Mutating a nanobody against a DUF7661 protein

The target was a DUF7661 domain-containing protein from a Rhodocyclaceae bacterium, possibly a single domain of it: MAEPWRARFDLFGRLIEVVQSGSGAWAAYLLGNEGKRRLADDIRIPAEVPAEGLAAWLDDTFHEWATPRRPAVRRVDEGGS

The starting binder was a nanobody of 119 residues: QVQLQESGGGLVQSGGSLRLSCAASRNIDDLYAIGWYRQAPGNQRELVASITRHGFTNYVDSVKGRFTISRDIAENTVYLQMNSLNPEDTAVYYCKGNEFRRGKYDEYWGKGTQVTVSS

Predicted starting complex, target first:
Amino acid sequence: MAEPWRARFDLFGRLIEVVQSGSGAWAAYLLGNEGKRRLADDIRIPAEVPAEGLAAWLDDTFHEWATPRRPAVRRVDEGGS
Amino acid sequence: QVQLQESGGGLVQSGGSLRLSCAASRNIDDLYAIGWYRQAPGNQRELVASITRHGFTNYVDSVKGRFTISRDIAENTVYLQMNSLNPEDTAVYYCKGNEFRRGKYDEYWGKGTQVTVSS
């Protein structure tokens, strides 16, 4: 059985995981200390956003959280840090 | 508020083409994403195609290769080019735009345009 598509992002210092359901809907989770995960109710990703657009959507939507140390959203499960 | 107005629907023979237009009352760059949904009788409304302000596109599998979404920012209009239509594409097509700000999500819908594909 194929695993659902997922990716992790550094959302201006907040580590999140985005998972795509079998229906194509997105769910976002805040990742806490020691791998604890809870649904991020305030991160409502529209179905219109494809996987390759997730970082851009998160950056635009939450850009008020940007700081000089964290100026942009980064995907972090592809070796970025 | 944003108003969305669809046009270009109608009756077409199987194998034919139509182009739907969605005109926005404000600059479409103010919307994060804009797209097309459709609803056939007895079904739930489903996403057909979308484009984000960054140019990322999404298509439902059943229309890939046949439908193309595009936008004209100068005209504040989004288009859905529909080729190789078949009767299963018959539905009311709705334009949807959305905005997202931290803690607030707004969506805007057009009134819909009927597309009917005869066999």

The site combined a target loop, including D42, R44 and P46 through P50, with helical residues from E52 to W65. Acidic side chains lay among aromatic and other nonpolar ones. Nothing was measured for binding; every structure and outcome here came from a structure prediction model.

Nanobody residues are numbered sequentially, with no antibody scheme. At the start, binder Y37, S50, K96 and N98 surrounded the target's E48, while binder Y32, H54, F56, F100 and R102 lay along the helical surface. Each candidate was built on and compared with the baseline, the best design up to that point.

The first candidate, Y32W+F56K+T57Q, ranked worse than the starting design. The model could not place it reliably, so its contacts were unknown. In CDR1, binder Y32 had touched target V49, W57 and D60 and hydrogen-bonded to the W57 backbone, a bond that tryptophan might not reproduce. In CDR2, F56 had covered target P50, E52 and G53, while T57 only grazed the site. Changing either aromatic could have been costly.

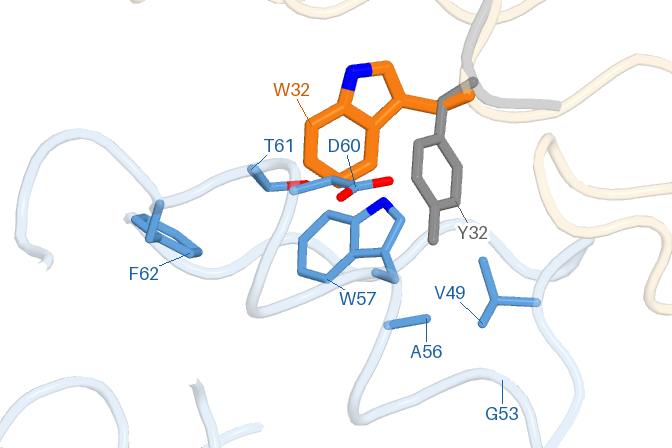
Y32W overlaid on the earlier pose near target V49, W57 and D60, with the old side chain gray, the new one orange and target residues blue. These views use one predicted model apiece and draw its polar contacts as dashes; some don't hold up in repeat predictions, and the text doesn't count them.

N98D, in CDR3, reduced predicted binding. Binder N98 had rested against target P46 and hydrogen-bonded to E48, and the mutant had no trustworthy placement. Aspartate keeps asparagine's shape but is negative and cannot normally donate a side-chain hydrogen bond, so repulsion from E48 was a likely cause.

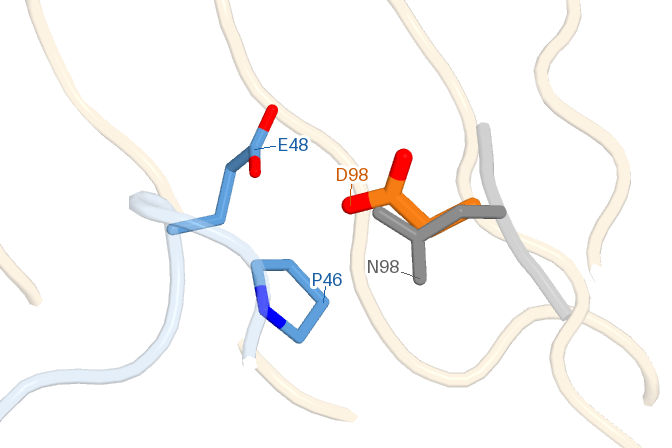
N98D beside target P46 and E48.

With F100T, predicted affinity increased greatly, and this candidate became the baseline. The CDR3 phenylalanine had touched target R44, W57 and T61. Threonine instead contacted P46 and W57 and formed a hydrogen bond to W57. Binder Y105 also engaged, meeting target R44 and W57 and hydrogen-bonding to the D42 backbone. The smaller, polar residue probably both supplied a bond and let the loop settle against the target.

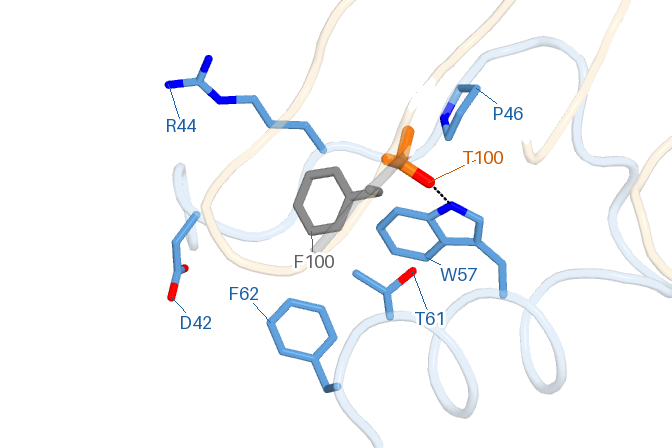
F100T among target D42, R44, P46, W57 and T61.

S50Y+T57I+Y105W ranked far worse, and no dependable complex emerged. Binder S50 in CDR2 had sat against target E48 and hydrogen-bonded to its backbone, where a tyrosine may not have fitted. Tryptophan at 105 lacked the tyrosine hydroxyl, and T57 had only brushed target P50. The three effects could not be separated.

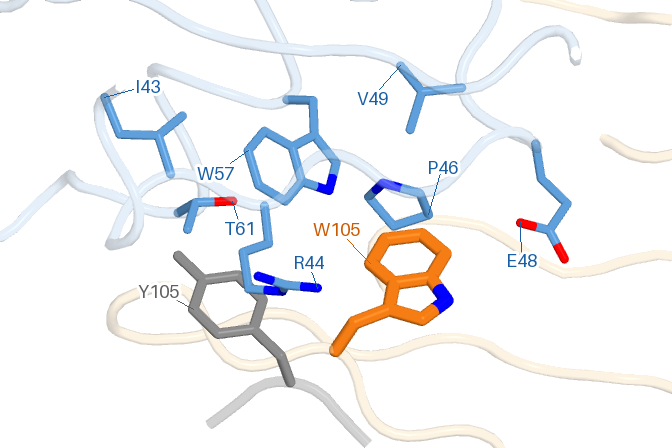
Y105W near target R44, P46 and W57.

T52W+F56T+Y105E was much less likely to bind, by the model, which left its position uncertain. Binder T52 in CDR2 had touched target V49, and tryptophan needs far more room. The other mutations removed the rings that had covered target P50 and W57, and glutamate at 105 may have been unwelcome near the acidic D42.

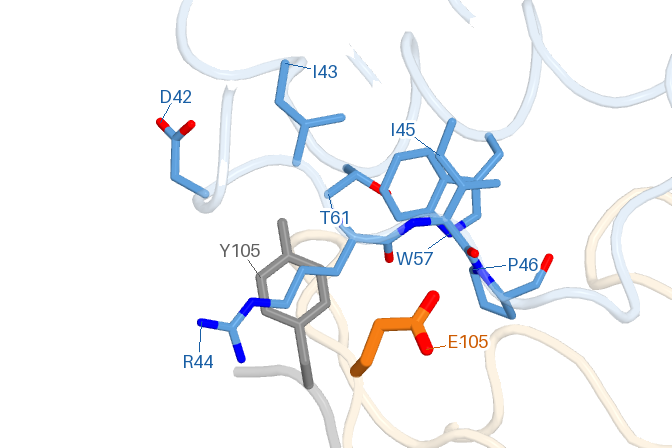
Y105E overlaid on the earlier pose near target D42, R44 and W57.

For G55D+T100F+D106Y, predicted binding was greatly reduced. Binder positions 55 and 106 made no consistent target contact before or after. The restored F100 touched target P46 and W57 but could not make threonine's hydrogen bond. Binder T52 also left target V49, and R102 lost its contact with F62 and its salt bridge to E64. This agreed with the earlier preference for threonine, although the other mutations may have altered the loops.

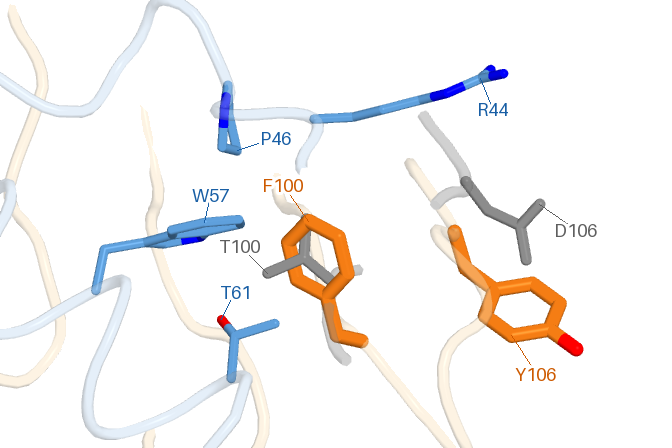
T100F and D106Y, with target R44, P46, W57 and T61.

I34L+R53P+F56L lowered predicted affinity. Binder I34 and R53 had only skimmed target E48 and D60, respectively, and their replacements made no lasting contact. L56 still reached target P50 and E52 but not G53, and binder T52 lost V49. A flat ring may cover the surface over a glycine better than leucine does, though proline could also have distorted CDR2.

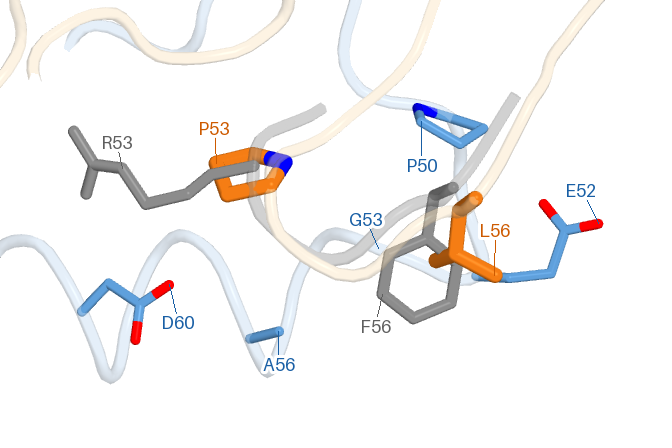
F56L and R53P, with target P50, E52, G53, A56 and D60.

N98R ranked worse. Arginine kept the contact with target P46 and replaced the hydrogen bond to E48 with a salt bridge. However, binder Y37 fitted less closely against E48, T52 lost target V49, and Y105 lost W57. The long side chain apparently disturbed its neighbours, and binder K96 already provided E48 with a positive partner.

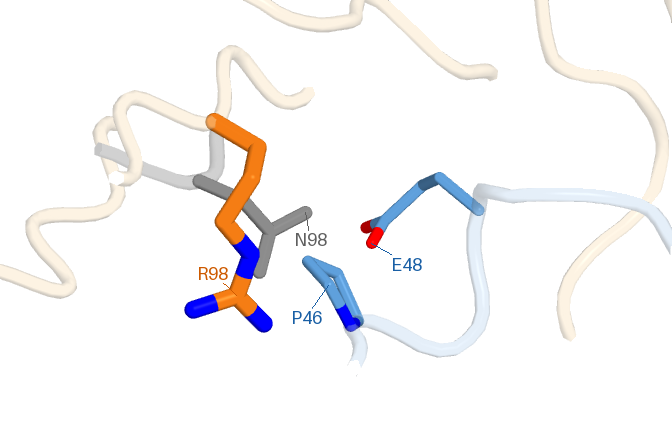
N98R beside target P46 and E48.

The model judged K104R less likely to bind. Neither residue at this CDR3 position held a contact with the target, and both are positive. The contacts did not explain the result.

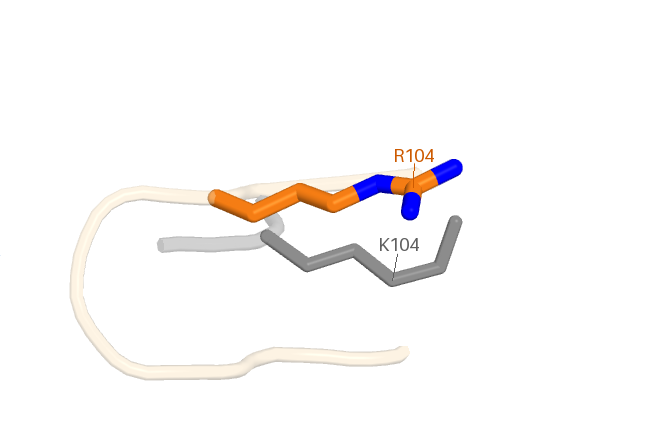
K104R, with no target residue close enough to be drawn.

Predicted affinity decreased with N98V+T100F+Y105N. Binder V98 kept target P46 but lost the hydrogen bond to E48, and F100 moved to target D60 and T61 without threonine's bond to W57. N105 gave up tyrosine's contacts, instead touching target P46 and hydrogen-bonding to the R44 backbone. Binder L47 lost target E48, and R102 lost W65. With so much of CDR3 changed, no single mutation could be blamed.

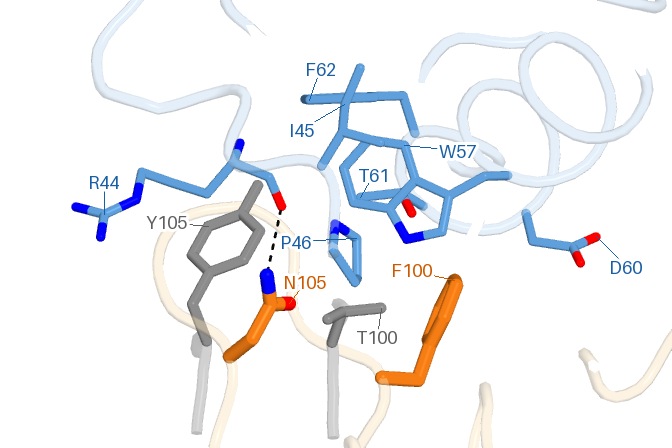
Y105N and T100F, with target R44, P46, W57, D60 and T61.

Y32H+S50D+R102D ranked far worse and could not be positioned with confidence. Binder S50 had lain beside target E48, and R102 had touched F62 and W65 while forming a salt bridge with E64. Both aspartates therefore risked repulsion from a glutamate. Histidine at 32 was also probably too short to reach the target's W57 backbone as tyrosine had.

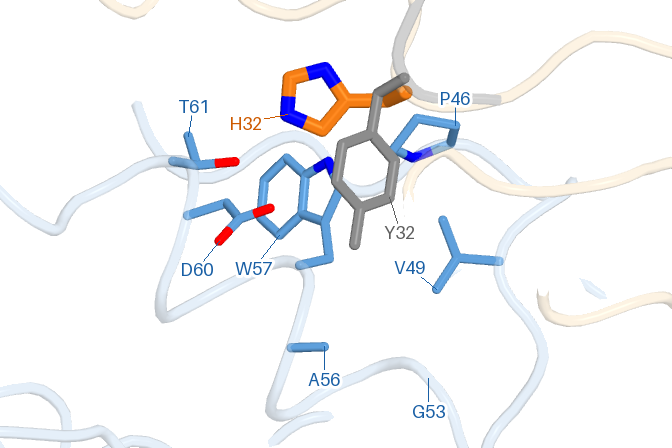
Y32H overlaid on the earlier pose near target V49, W57 and D60.

Y105T reduced predicted binding. Tyrosine had spanned target D42, R44 and W57 and hydrogen-bonded to the D42 backbone, whereas threonine made only glancing contact with R44 and P46. It seemed to offer little in return for the lost ring and bond.

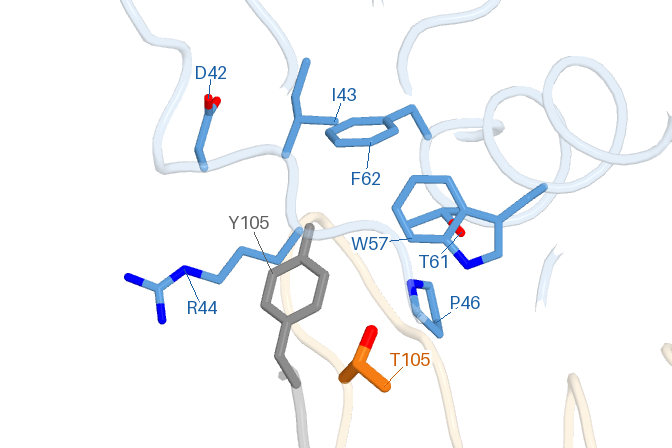
Y105T near target D42, R44, P46 and W57.

G35Y+S50G+R101G caused a large decrease in predicted affinity, with no reliable arrangement to inspect. Binder G35 in CDR1 had lain just within reach of target E48, so tyrosine may have crowded that spot. S50G removed the hydroxyl beside the E48 backbone. Binder R101 had only grazed target T61, but glycine could have loosened CDR3.

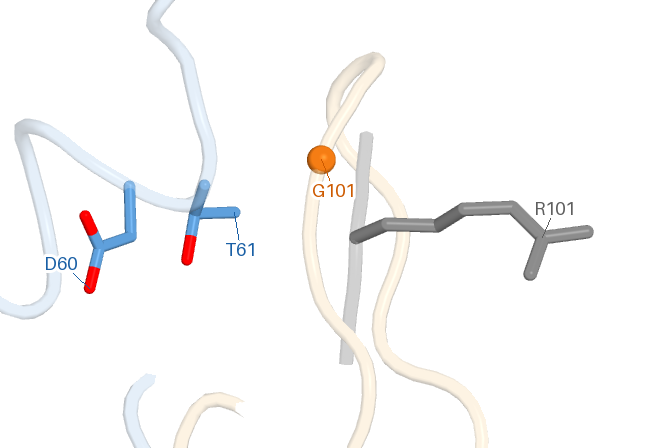
R101G near target D60 and T61.

Y105G ranked worse. With no side chain, position 105 lost its hold on target D42, R44 and W57, and binder T100 also slipped from P46. This suggested that a side chain anchored at 105 helped position the rest of CDR3.

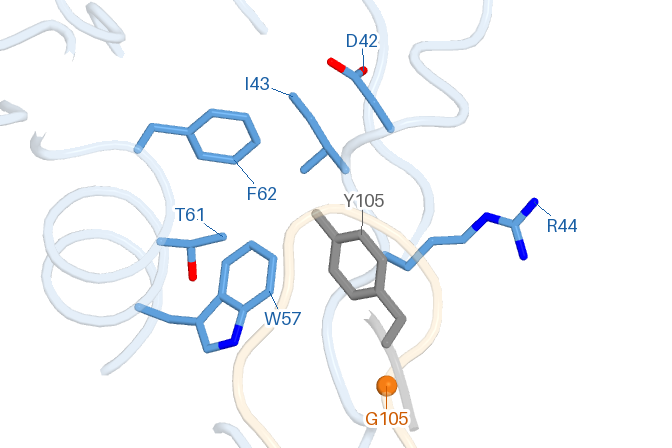
Y105G near target D42, R44 and W57.

Y32E+N98I+Y105E was less likely to bind, according to the model. Binder E32 still touched target W57, but lost the backbone hydrogen bond and brought a negative charge close to D60. I98 contacted target P46 and E48 without hydrogen bonding, and E105 touched only P46. Binder T100 lost both P46 and its bond to W57. Repulsion and missing hydrogen bonds plausibly both contributed.

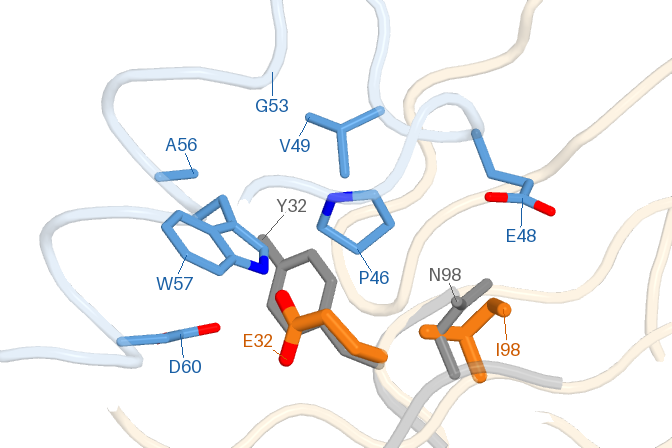
Y32E and N98I, with target P46, E48, V49, W57 and D60.

T52H+R53H+Y105Q sharply reduced predicted binding, and the model found no convincing fit. Histidine at binder position 52 may have been too bulky beside target V49, while R53 had made only marginal contact with D60. Glutamine removed the ring that had met target D42, R44 and W57, and whether it gained anything in exchange was unknown.

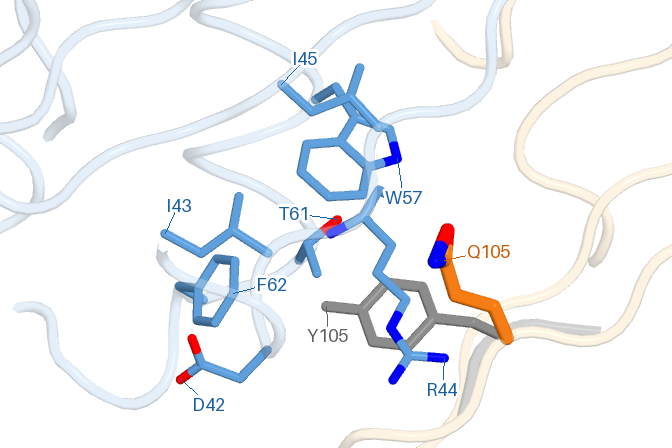
Y105Q overlaid on the earlier pose near target D42, R44 and W57.

N98V+G103R+Y105N improved predicted binding and became the baseline. Binder G103 had made no stable contact, but arginine lay against target T61, F62 and W65 and formed a salt bridge with E64. Its long chain and charged tip suited that aromatic and acidic patch. V98 kept target P46 without bonding to E48, and N105 traded tyrosine's contacts for P46 and a hydrogen bond to the R44 backbone. Binder L47 lost target E48, T100 lost P46, and R102 lost F62. The same V98 and N105 had ranked worse when combined with T100F, which pointed to gaining R103, keeping T100, or both, though G103R was never tested alone.

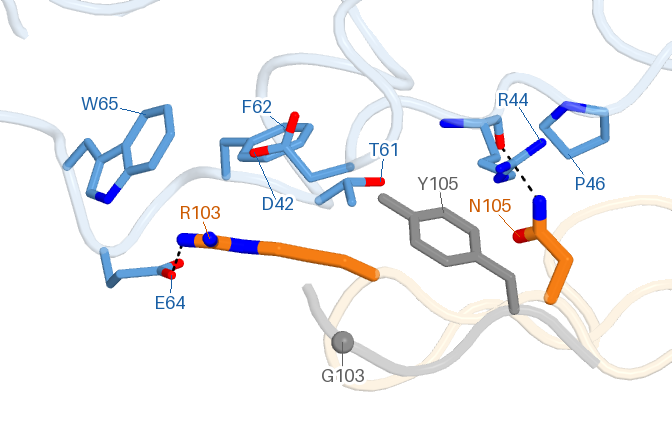
Y105N and G103R, with target R44, P46, T61, F62, E64 and W65.

That candidate was the best overall, carrying N98V+F100T+G103R+Y105N relative to the start. It ranked far better than the starting design, with a moderately confident predicted interface: QVQLQESGGGLVQSGGSLRLSCAASRNIDDLYAIGWYRQAPGNQRELVASITRHGFTNYVDSVKGRFTISRDIAENTVYLQMNSLNPEDTAVYYCKGVETRRRKNDEYWGKGTQVTVSS

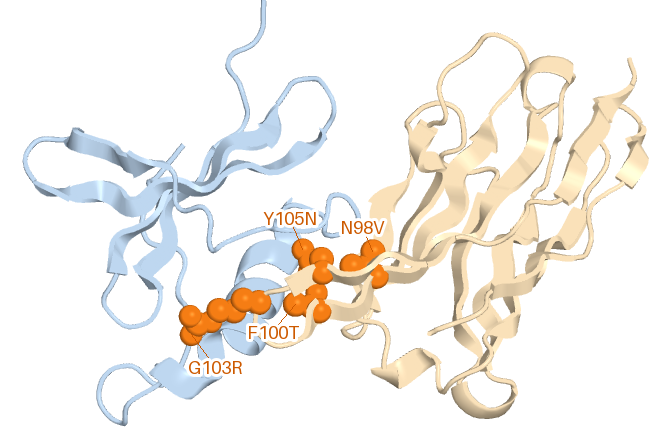
The final complex, with the target pale blue, the binder pale orange and side chains that differ from the start as orange spheres.

For this target, the predictions favored a small hydrogen-bonding residue at binder position 100, facing target W57. Threonine there gave the only improvement traced to one mutation. The best design also set arginine at 103 against target F62, E64 and W65. Position 105 appeared to need a side chain that bonded to the target loop's backbone, as tyrosine and asparagine did, while 98 accepted a compact, neutral asparagine or valine beside target P46.

The remaining interface held target E48 with binder Y37, S50 and K96, and met the helical surface with aromatic Y32 and F56 and with H54 bonded to target D60. Small T52 touched target V49, and N58 touched P50. These roles rested on contacts and combined mutations, so they were less certain. The predictions argued against either charge at binder position 98 and against threonine or glycine at 105. More tentatively, they disfavored acidic residues near target E48, D60 or E64, bulky residues at binder positions 35, 50 and 52, and replacing Y32 or F56.